# Designing a nanobody against a YgiT-type zinc finger protein

The target is a bacterial YgiT-type zinc finger domain-containing protein.

Target sequence: MNCINCCLEEQFTIVVKNKVQFNNVPVKQCVNCEQKEFAMRDLLILEHYAKQGLEKEEVEFEDISVAYQNMSINELISYSPLQ

Starting nanobody, numbered sequentially along the chain: QVQLQESGGGLVQAGGSLRLSCAASGSNFIILSAGWYRQAPGKEREFVAGITRDGSTNYADSVKGRFTISRDNDTVYLQMNSLKPEDTAVYYCAALVLELDDEFVLDEYWGQGTQVTVSS

Predicted structure:
């Protein structure tokens, strides 16, 4: 009944329509109920770079994760959902 | 496919309150960021309020202190207090959505809009 002990760690590509592709995004997926779980930090990274856009059409998620980690507090608190 | 539907609009007297809701429907998805925009006749659409996946909020200066955005997993709300005639507009819900079906796709979605009319 529960999805305990059934989750596999996988990596998926996420496509931002008409913009950029993020490769190798970590995801936990339950093989029984097909529920997918992302770390909150990773969702915030995806949200940030999907909104801002990137100069490249394809990037490794680890690279933007490192870039996100190095951002100043002022850069992180300025945002607007969807323009 | 994900669909956003606004509700809660209507006619209200100045000083009154309304609560807008934006319900997302579809199969396997996650709402990352969401927000409310509004457009009065003859004017450009303007940002009203936004909320991130972790609950951080941002507001246009014209609504700060009067409007509050909040979210549940699949629903986004806008509490509008101390309404003024200048708040009259069509209000649109918008969201950045991660679709988890066959492919993992991030896309922006918009509702059809709900009319808010504030009379003197």
């Amino acid at each position: 009944m529960n999805c305990i002990n059934c989750c596999l760690e996988e990596q998926f590509t996420i496509v931002v329509k008409n913009k950029v592709q993020f490769n190798n995004v970590p995801v936990k997926q339950c093989v029984n109920c097909e529920q997918k779980e992302f770390a909150m930090r990773d969702l915030l990274i995806l949200e940030h770079y999907a909104k801002q856009g990137l100069e490249k059409e394809e990037v490794e998620f680890e690279d933007i994760s490192v870039a996100y980690q190095n951002m100043s507090i002022n850069e992180l608190i300025s945002y607007s959902p969807l323009q | 496919q994900v669909q956003l539907q606004e509700s809660g609009g209507g006619l209200v007297q100045a000083g009154g309150s309304l609560r807008l809701s934006c319900a997302a429907s579809g199969s396997n998805f996650i709402i990352l960021s969401a927000g409310w925009y509004r457009q009065a006749p003859g004017k450009e659409r303007e940002f009203v309020a936004g909320i991130t996946r972790d609950g951080s909020t941002n507001y246009a200066d014209s609504v700060k202190g009067r409007f509050t955005i909040s979210r549940d997993n699949d629903t986004v709300y806008l509490q509008m207090n101390s309404l003024k005639p200048e708040d009259t507009a069509v209000y649109y819900c918008a969201a950045l959505v991660l679709e988890l079906d066959d492919e993992f796709v991030l896309d922006e979605y918009w509702g059809q809009g709900t009319q808010v009319t504030v009379s003197s």

All structures here are computed rather than measured, so every effect on binding is a prediction.

Trial 1. Q: What does L to N at position 100, in the binder's CDR3, do? A: Predicted binding is weaker. L100 rests against target F38, whereas N100 finds no lasting contact. The binder shifts, and its CDR1 loses contacts with target F38 and E47. A small polar amide probably suits this aromatic surface less than leucine does.

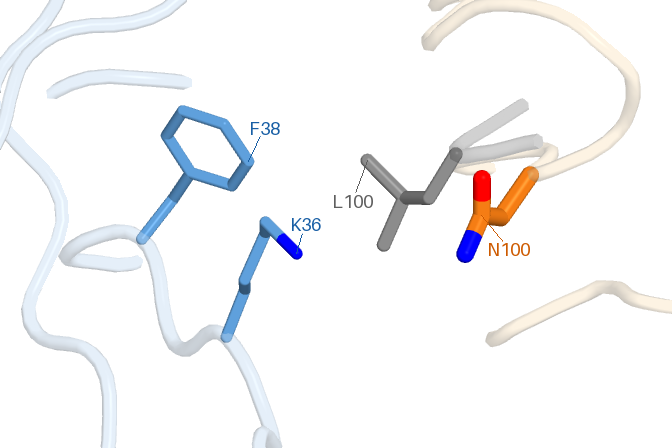
L to N at position 100 near target K36 and F38, with the old side chain gray, the new one orange and target residues blue. Each close-up shows one of several predicted models, with close polar atoms joined by dashes; a bond that most other predictions lack is treated as absent in the text.

Trial 2. Q: How does F to P at position 104, also in CDR3, fare? A: Predicted binding is about the same. Proline still touches target F12, I14 and K36, but loses F38 and, lacking an amide hydrogen, the backbone hydrogen bond to V15. A new bond from the backbone of binder L100 to target K36 may compensate.

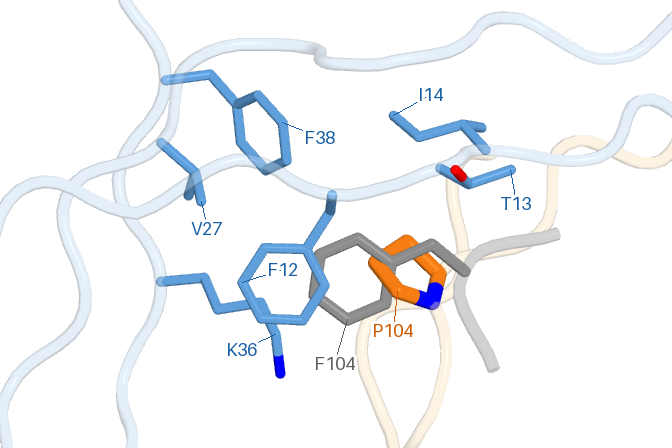
F to P at position 104, with target F12, I14, K36 and F38.

Trial 3. Q: What follows from T to R at position 52, in CDR2? A: The variant is a better predicted binder and becomes the best design so far. Threonine merely touches target E47. Arginine forms a salt bridge with it and lies against L44 on the same helix, so its reach and charge plausibly both help.

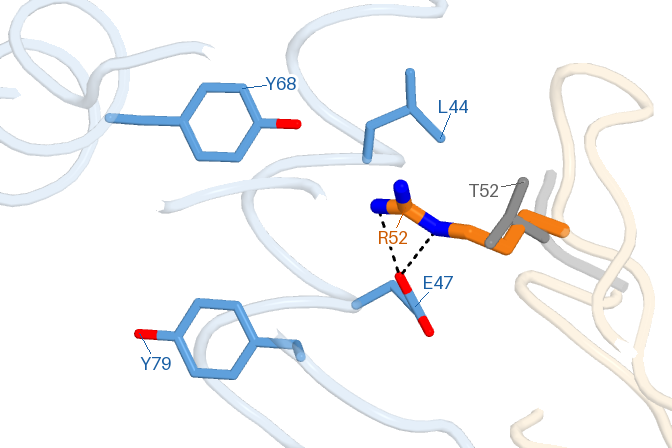
T to R at position 52, with target L44, E47 and Y68.

Trial 4. Q: With R52 in place, what does L to F at position 96, in CDR3, do? A: Predicted affinity hardly moves, and the change is not kept. The ring retains leucine's contact with target E47 and also reaches A50 and K51. This spot seems to have room for more bulk without rewarding it.

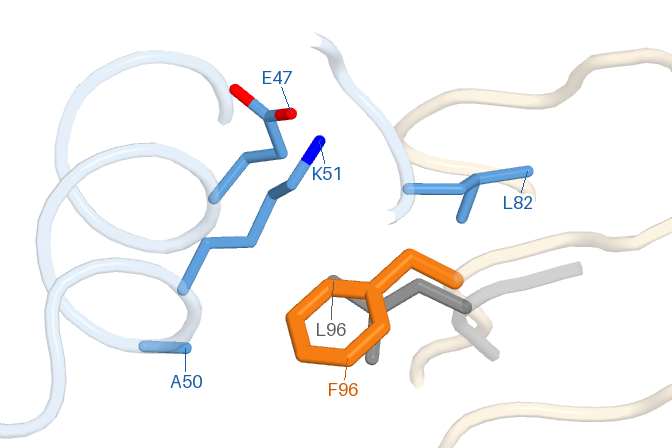
L to F at position 96, with target E47, A50 and K51.

Trial 5. Q: How does L to R at position 98, in CDR3, turn out? A: It is predicted to bind far worse. L98 nestles against target I14 and F38, while the arginine variant has no reliable modeled pose. Placing a charge against this hydrophobic patch is a likely cause.

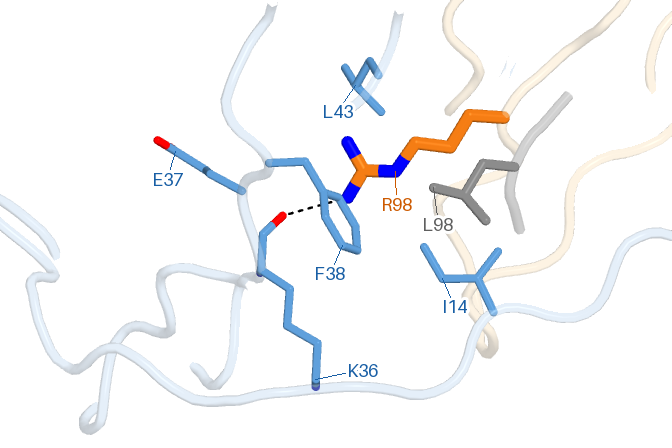
L to R at position 98, with target I14, F38 and L43.

Trial 6. Q: What about R to Y at position 52? A: Predicted affinity is lower. Tyrosine touches target E47, S80 and P81 and hydrogen-bonds to the backbone of Y79 and S80. These loop contacts apparently do not make up for arginine's salt bridge to E47 and its contact with L44.

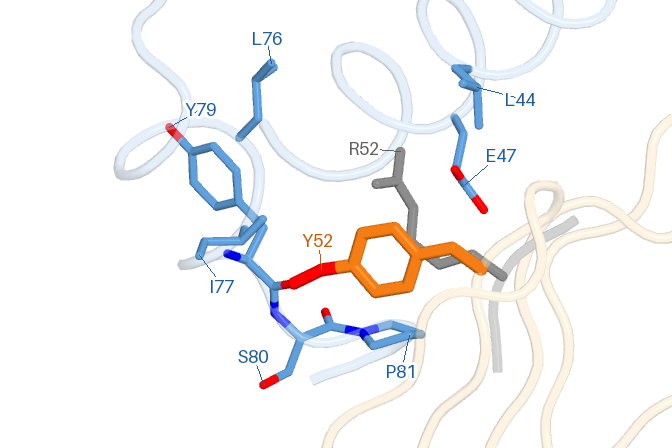
R to Y at position 52, with target L44, E47, Y79, S80 and P81.

Trial 7. Q: What is the effect of L to P at position 106, in CDR3? A: The variant is a much poorer predicted binder. L106 lies against target I14 and V16, and its backbone hydrogen-bonds to V15 and K17. With proline, no dependable pose emerges, probably because its rigid ring and missing amide hydrogen disrupt this pairing along the target's strand.

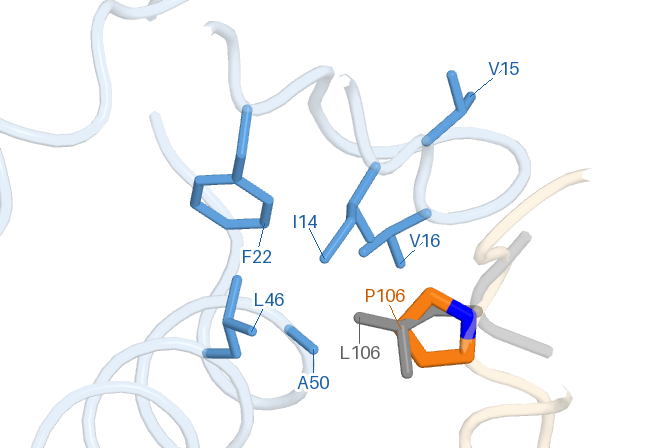
L to P at position 106, with target I14, V15 and V16.

Trial 8. Q: How does N to L at position 58, in CDR2, fare? A: Predicted binding is essentially unchanged. Asparagine touches target P81, while leucine touches Y79. One loop contact replaces another, with no evident benefit from the greasier side chain.

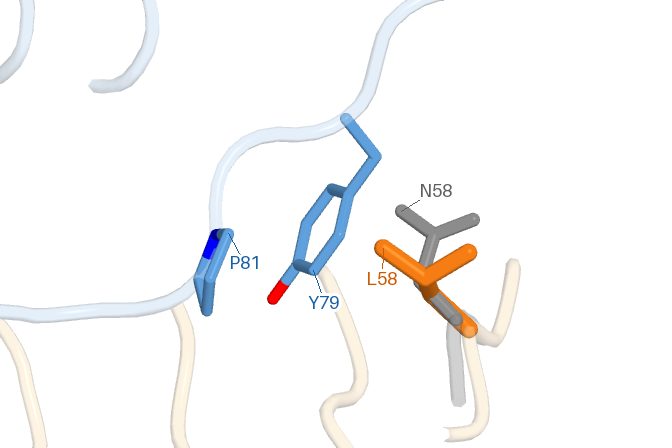
N to L at position 58, with target Y79 and P81.

Trial 9. Q: What happens with R to H at position 52? A: It is predicted to bind about as well, and R52 stays. Histidine gives up target L44 and replaces the salt bridge to E47 with a hydrogen bond, which appears to be enough.

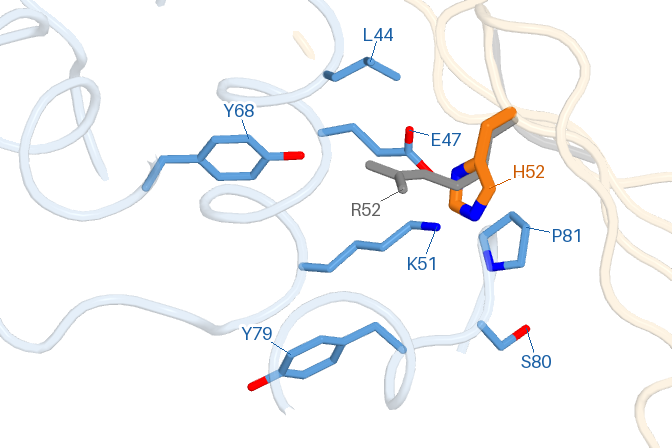
R to H at position 52, with target L44 and E47.

Trial 10. Q: What does D to N at position 107, in CDR3, do? A: Predicted affinity holds steady. Aspartate forms a salt bridge with target K17, whereas neutral asparagine only grazes it. The charge pair seems to contribute little, as is common when water can compete for the charges.

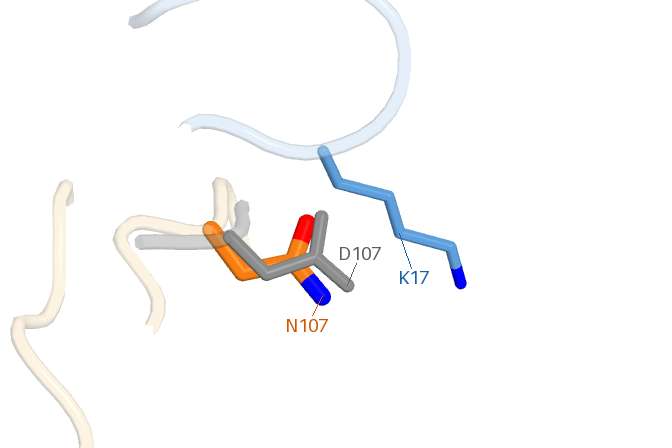
D to N at position 107, with target K17.

Trial 11. Q: And D to Y at position 107? A: Predicted binding stays level, so D107 remains. Tyrosine leans on target K17 without the salt bridge, suggesting that this position tolerates quite different sizes and chemistries.

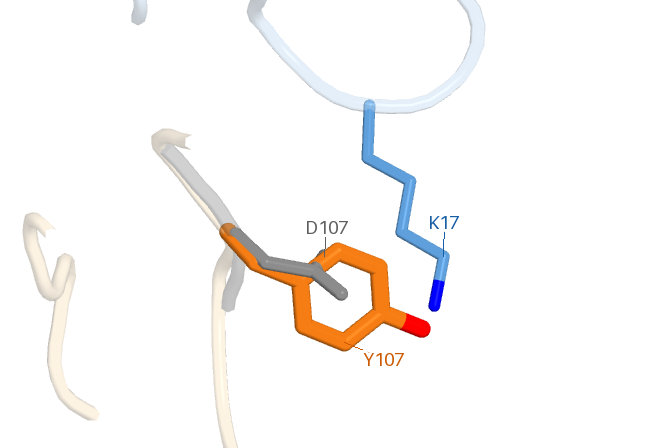
D to Y at position 107, with target K17.

Trial 12. Q: How does L to K at position 96 turn out? A: The change is predicted to diminish binding. Lysine touches target E47 as leucine does, but forms no salt bridge. Meanwhile binder R52 loses its own bridge to E47, and binder L106 loses target I14. The added charge may unsettle an arrangement that both leucine and phenylalanine preserve.

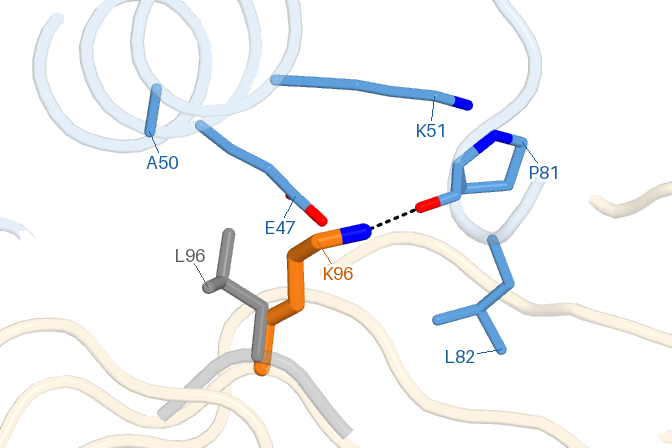
L to K at position 96, with target E47, A50 and K51.

Trial 13. Q: What follows from L to I at position 106? A: Predicted binding is stronger, and I106 joins R52 in the best design so far. Isoleucine keeps the contacts with target I14 and V16 and the backbone bonds to V15 and K17, and adds A50. Its branching, which favors strand conformations, may also help it fit between the target's strand and helix.

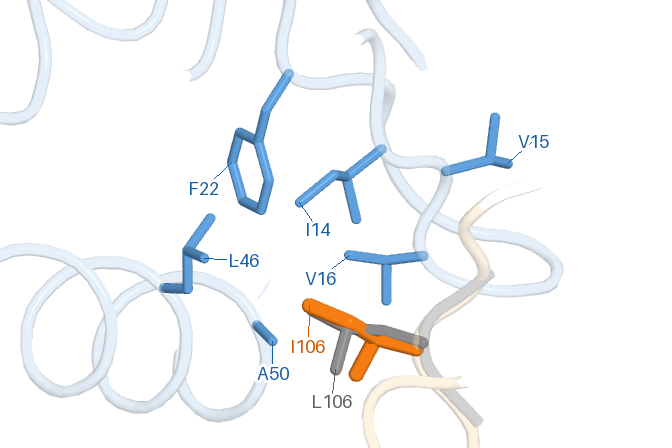
L to I at position 106, with target I14, V15, V16 and A50.

Trial 14. Q: What is the effect of F to L at position 104? A: The change is predicted to boost binding and is carried forward. Leucine loses target F38 but retains F12, I14 and K36 and, unlike proline, the backbone bond to V15. A smaller side chain may fit more comfortably, though the contacts alone do not explain the gain.

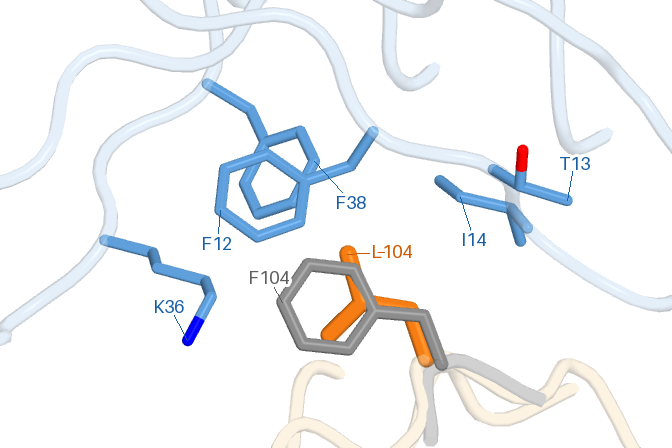
F to L at position 104, with target F12, I14, K36 and F38.

Trial 15. Q: How does D to P at position 102, in CDR3, fare? A: Predicted affinity is much the same, and D102 stays. Neither residue makes lasting contact with the target, and this part of the loop seems to accept proline's rigidity.

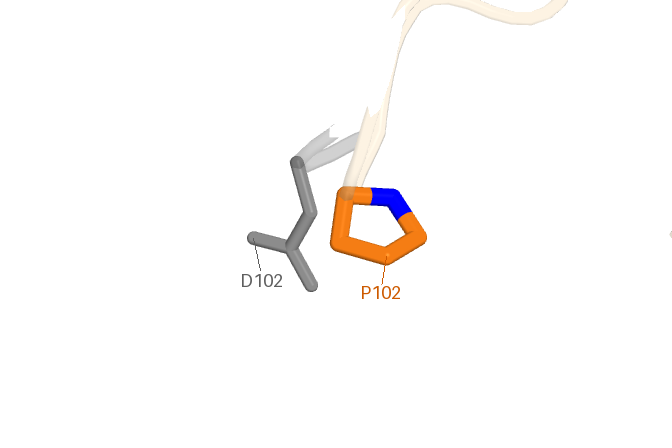
D to P at position 102, with no target residue near enough to be drawn.

Trial 16. Q: What about R to K at position 52? A: Predicted binding is comparable, and arginine is retained. In the best design so far, R52 bridges to target E47, touches L44 and hydrogen-bonds to Y68 and the L44 backbone. Lysine instead touches E47 and bonds to the L76 backbone, so the salt bridge does not appear essential.

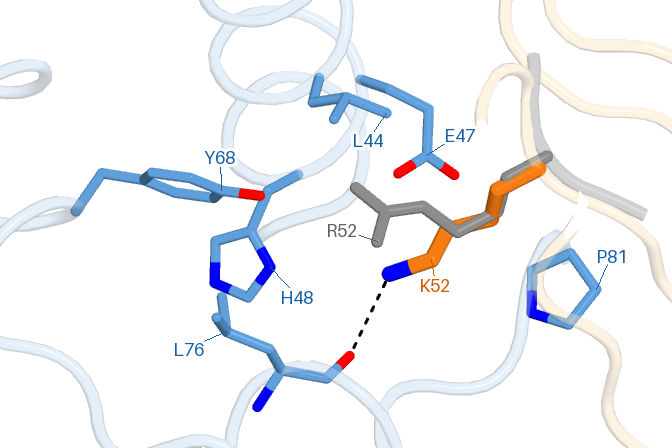
R to K at position 52, with target L44, E47, Y68 and L76.

Trial 17. Q: With L104 and I106 present, what does L to R at position 98 do? A: Predicted binding is again far weaker. Leucine still sits against target I14 and F38, and arginine leaves no trustworthy pose. The nearby changes evidently do not make this patch hospitable to a long, charged side chain.

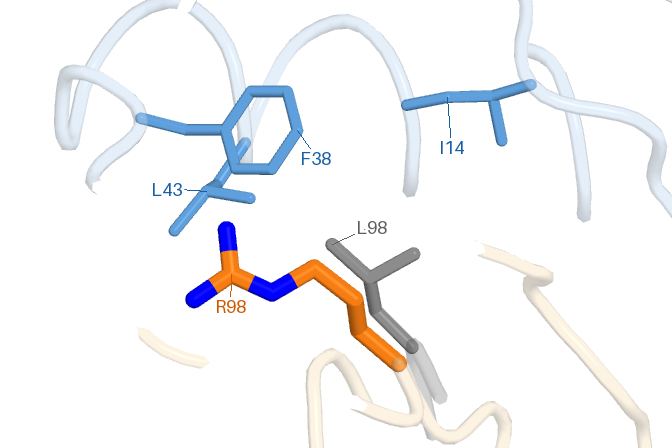
L to R at position 98, with target I14, F38 and L43.

Trial 18. Q: What happens with I to L at position 51, in CDR2? A: There is no real difference in predicted affinity, and I51 stays. Neither side chain steadily touches the target, so the swap probably leaves the interface undisturbed.

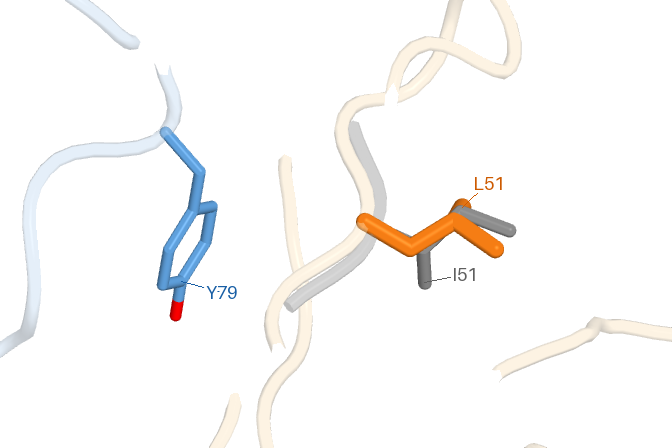
I to L at position 51, with target Y79.

Trial 19. Q: How does R to E at position 53, in CDR2, turn out? A: It is predicted to bind similarly and is not kept. Both residues lie against target M40 and L43, and binder D54 gains contact with M40. Since the charge can be reversed, the side chain's hydrocarbon stem probably provides the useful contact.

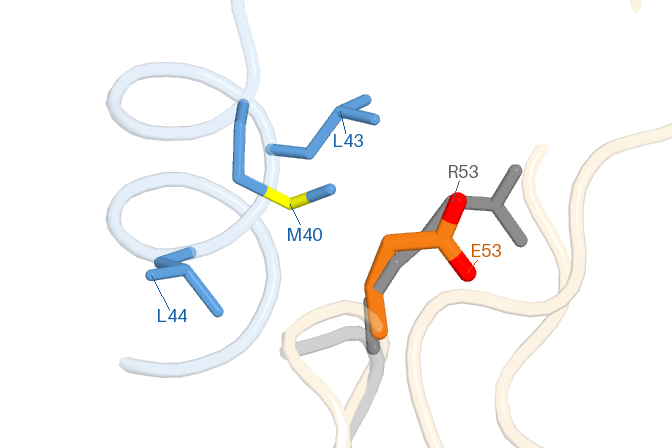
R to E at position 53, with target M40, L43 and L44.

The best design overall combines T to R at position 52, L to I at position 106 and F to L at position 104. It is predicted to bind far better than the starting nanobody, with a confidently modeled interface.

Final sequence: QVQLQESGGGLVQAGGSLRLSCAASGSNFIILSAGWYRQAPGKEREFVAGIRRDGSTNYADSVKGRFTISRDNDTVYLQMNSLKPEDTAVYYCAALVLELDDELVIDEYWGQGTQVTVSS

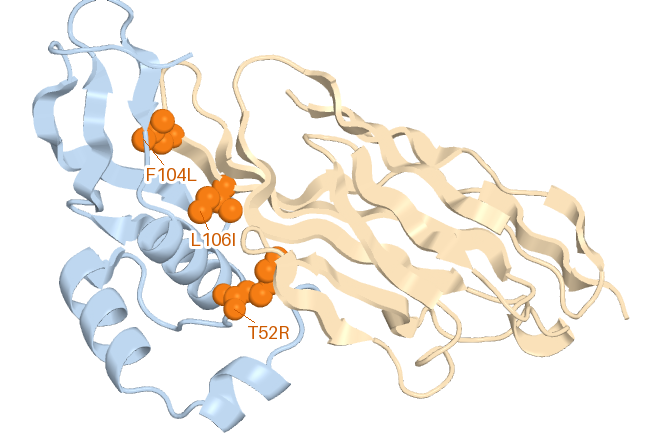
The final complex, with the target pale blue, the binder pale orange and side chains that differ from the start as orange spheres.

Against this target, the predictions favor a hydrophobic CDR3 that covers target F12, I14, V16 and F38 and pairs its backbone with V15 and K17. Leucine suits binder positions 98, 100 and 104, and isoleucine suits 106. Facing the target helix at E47, position 52 favors a hydrogen-bond donor of the arginine, histidine or lysine kind, and position 96 an uncharged residue such as leucine or phenylalanine. Binder positions 51, 53, 58, 102 and 107 tolerate the changes tried.

The predictions argue most strongly against arginine at binder position 98 and proline at 106, and also against asparagine at 100, lysine at 96 and tyrosine at 52.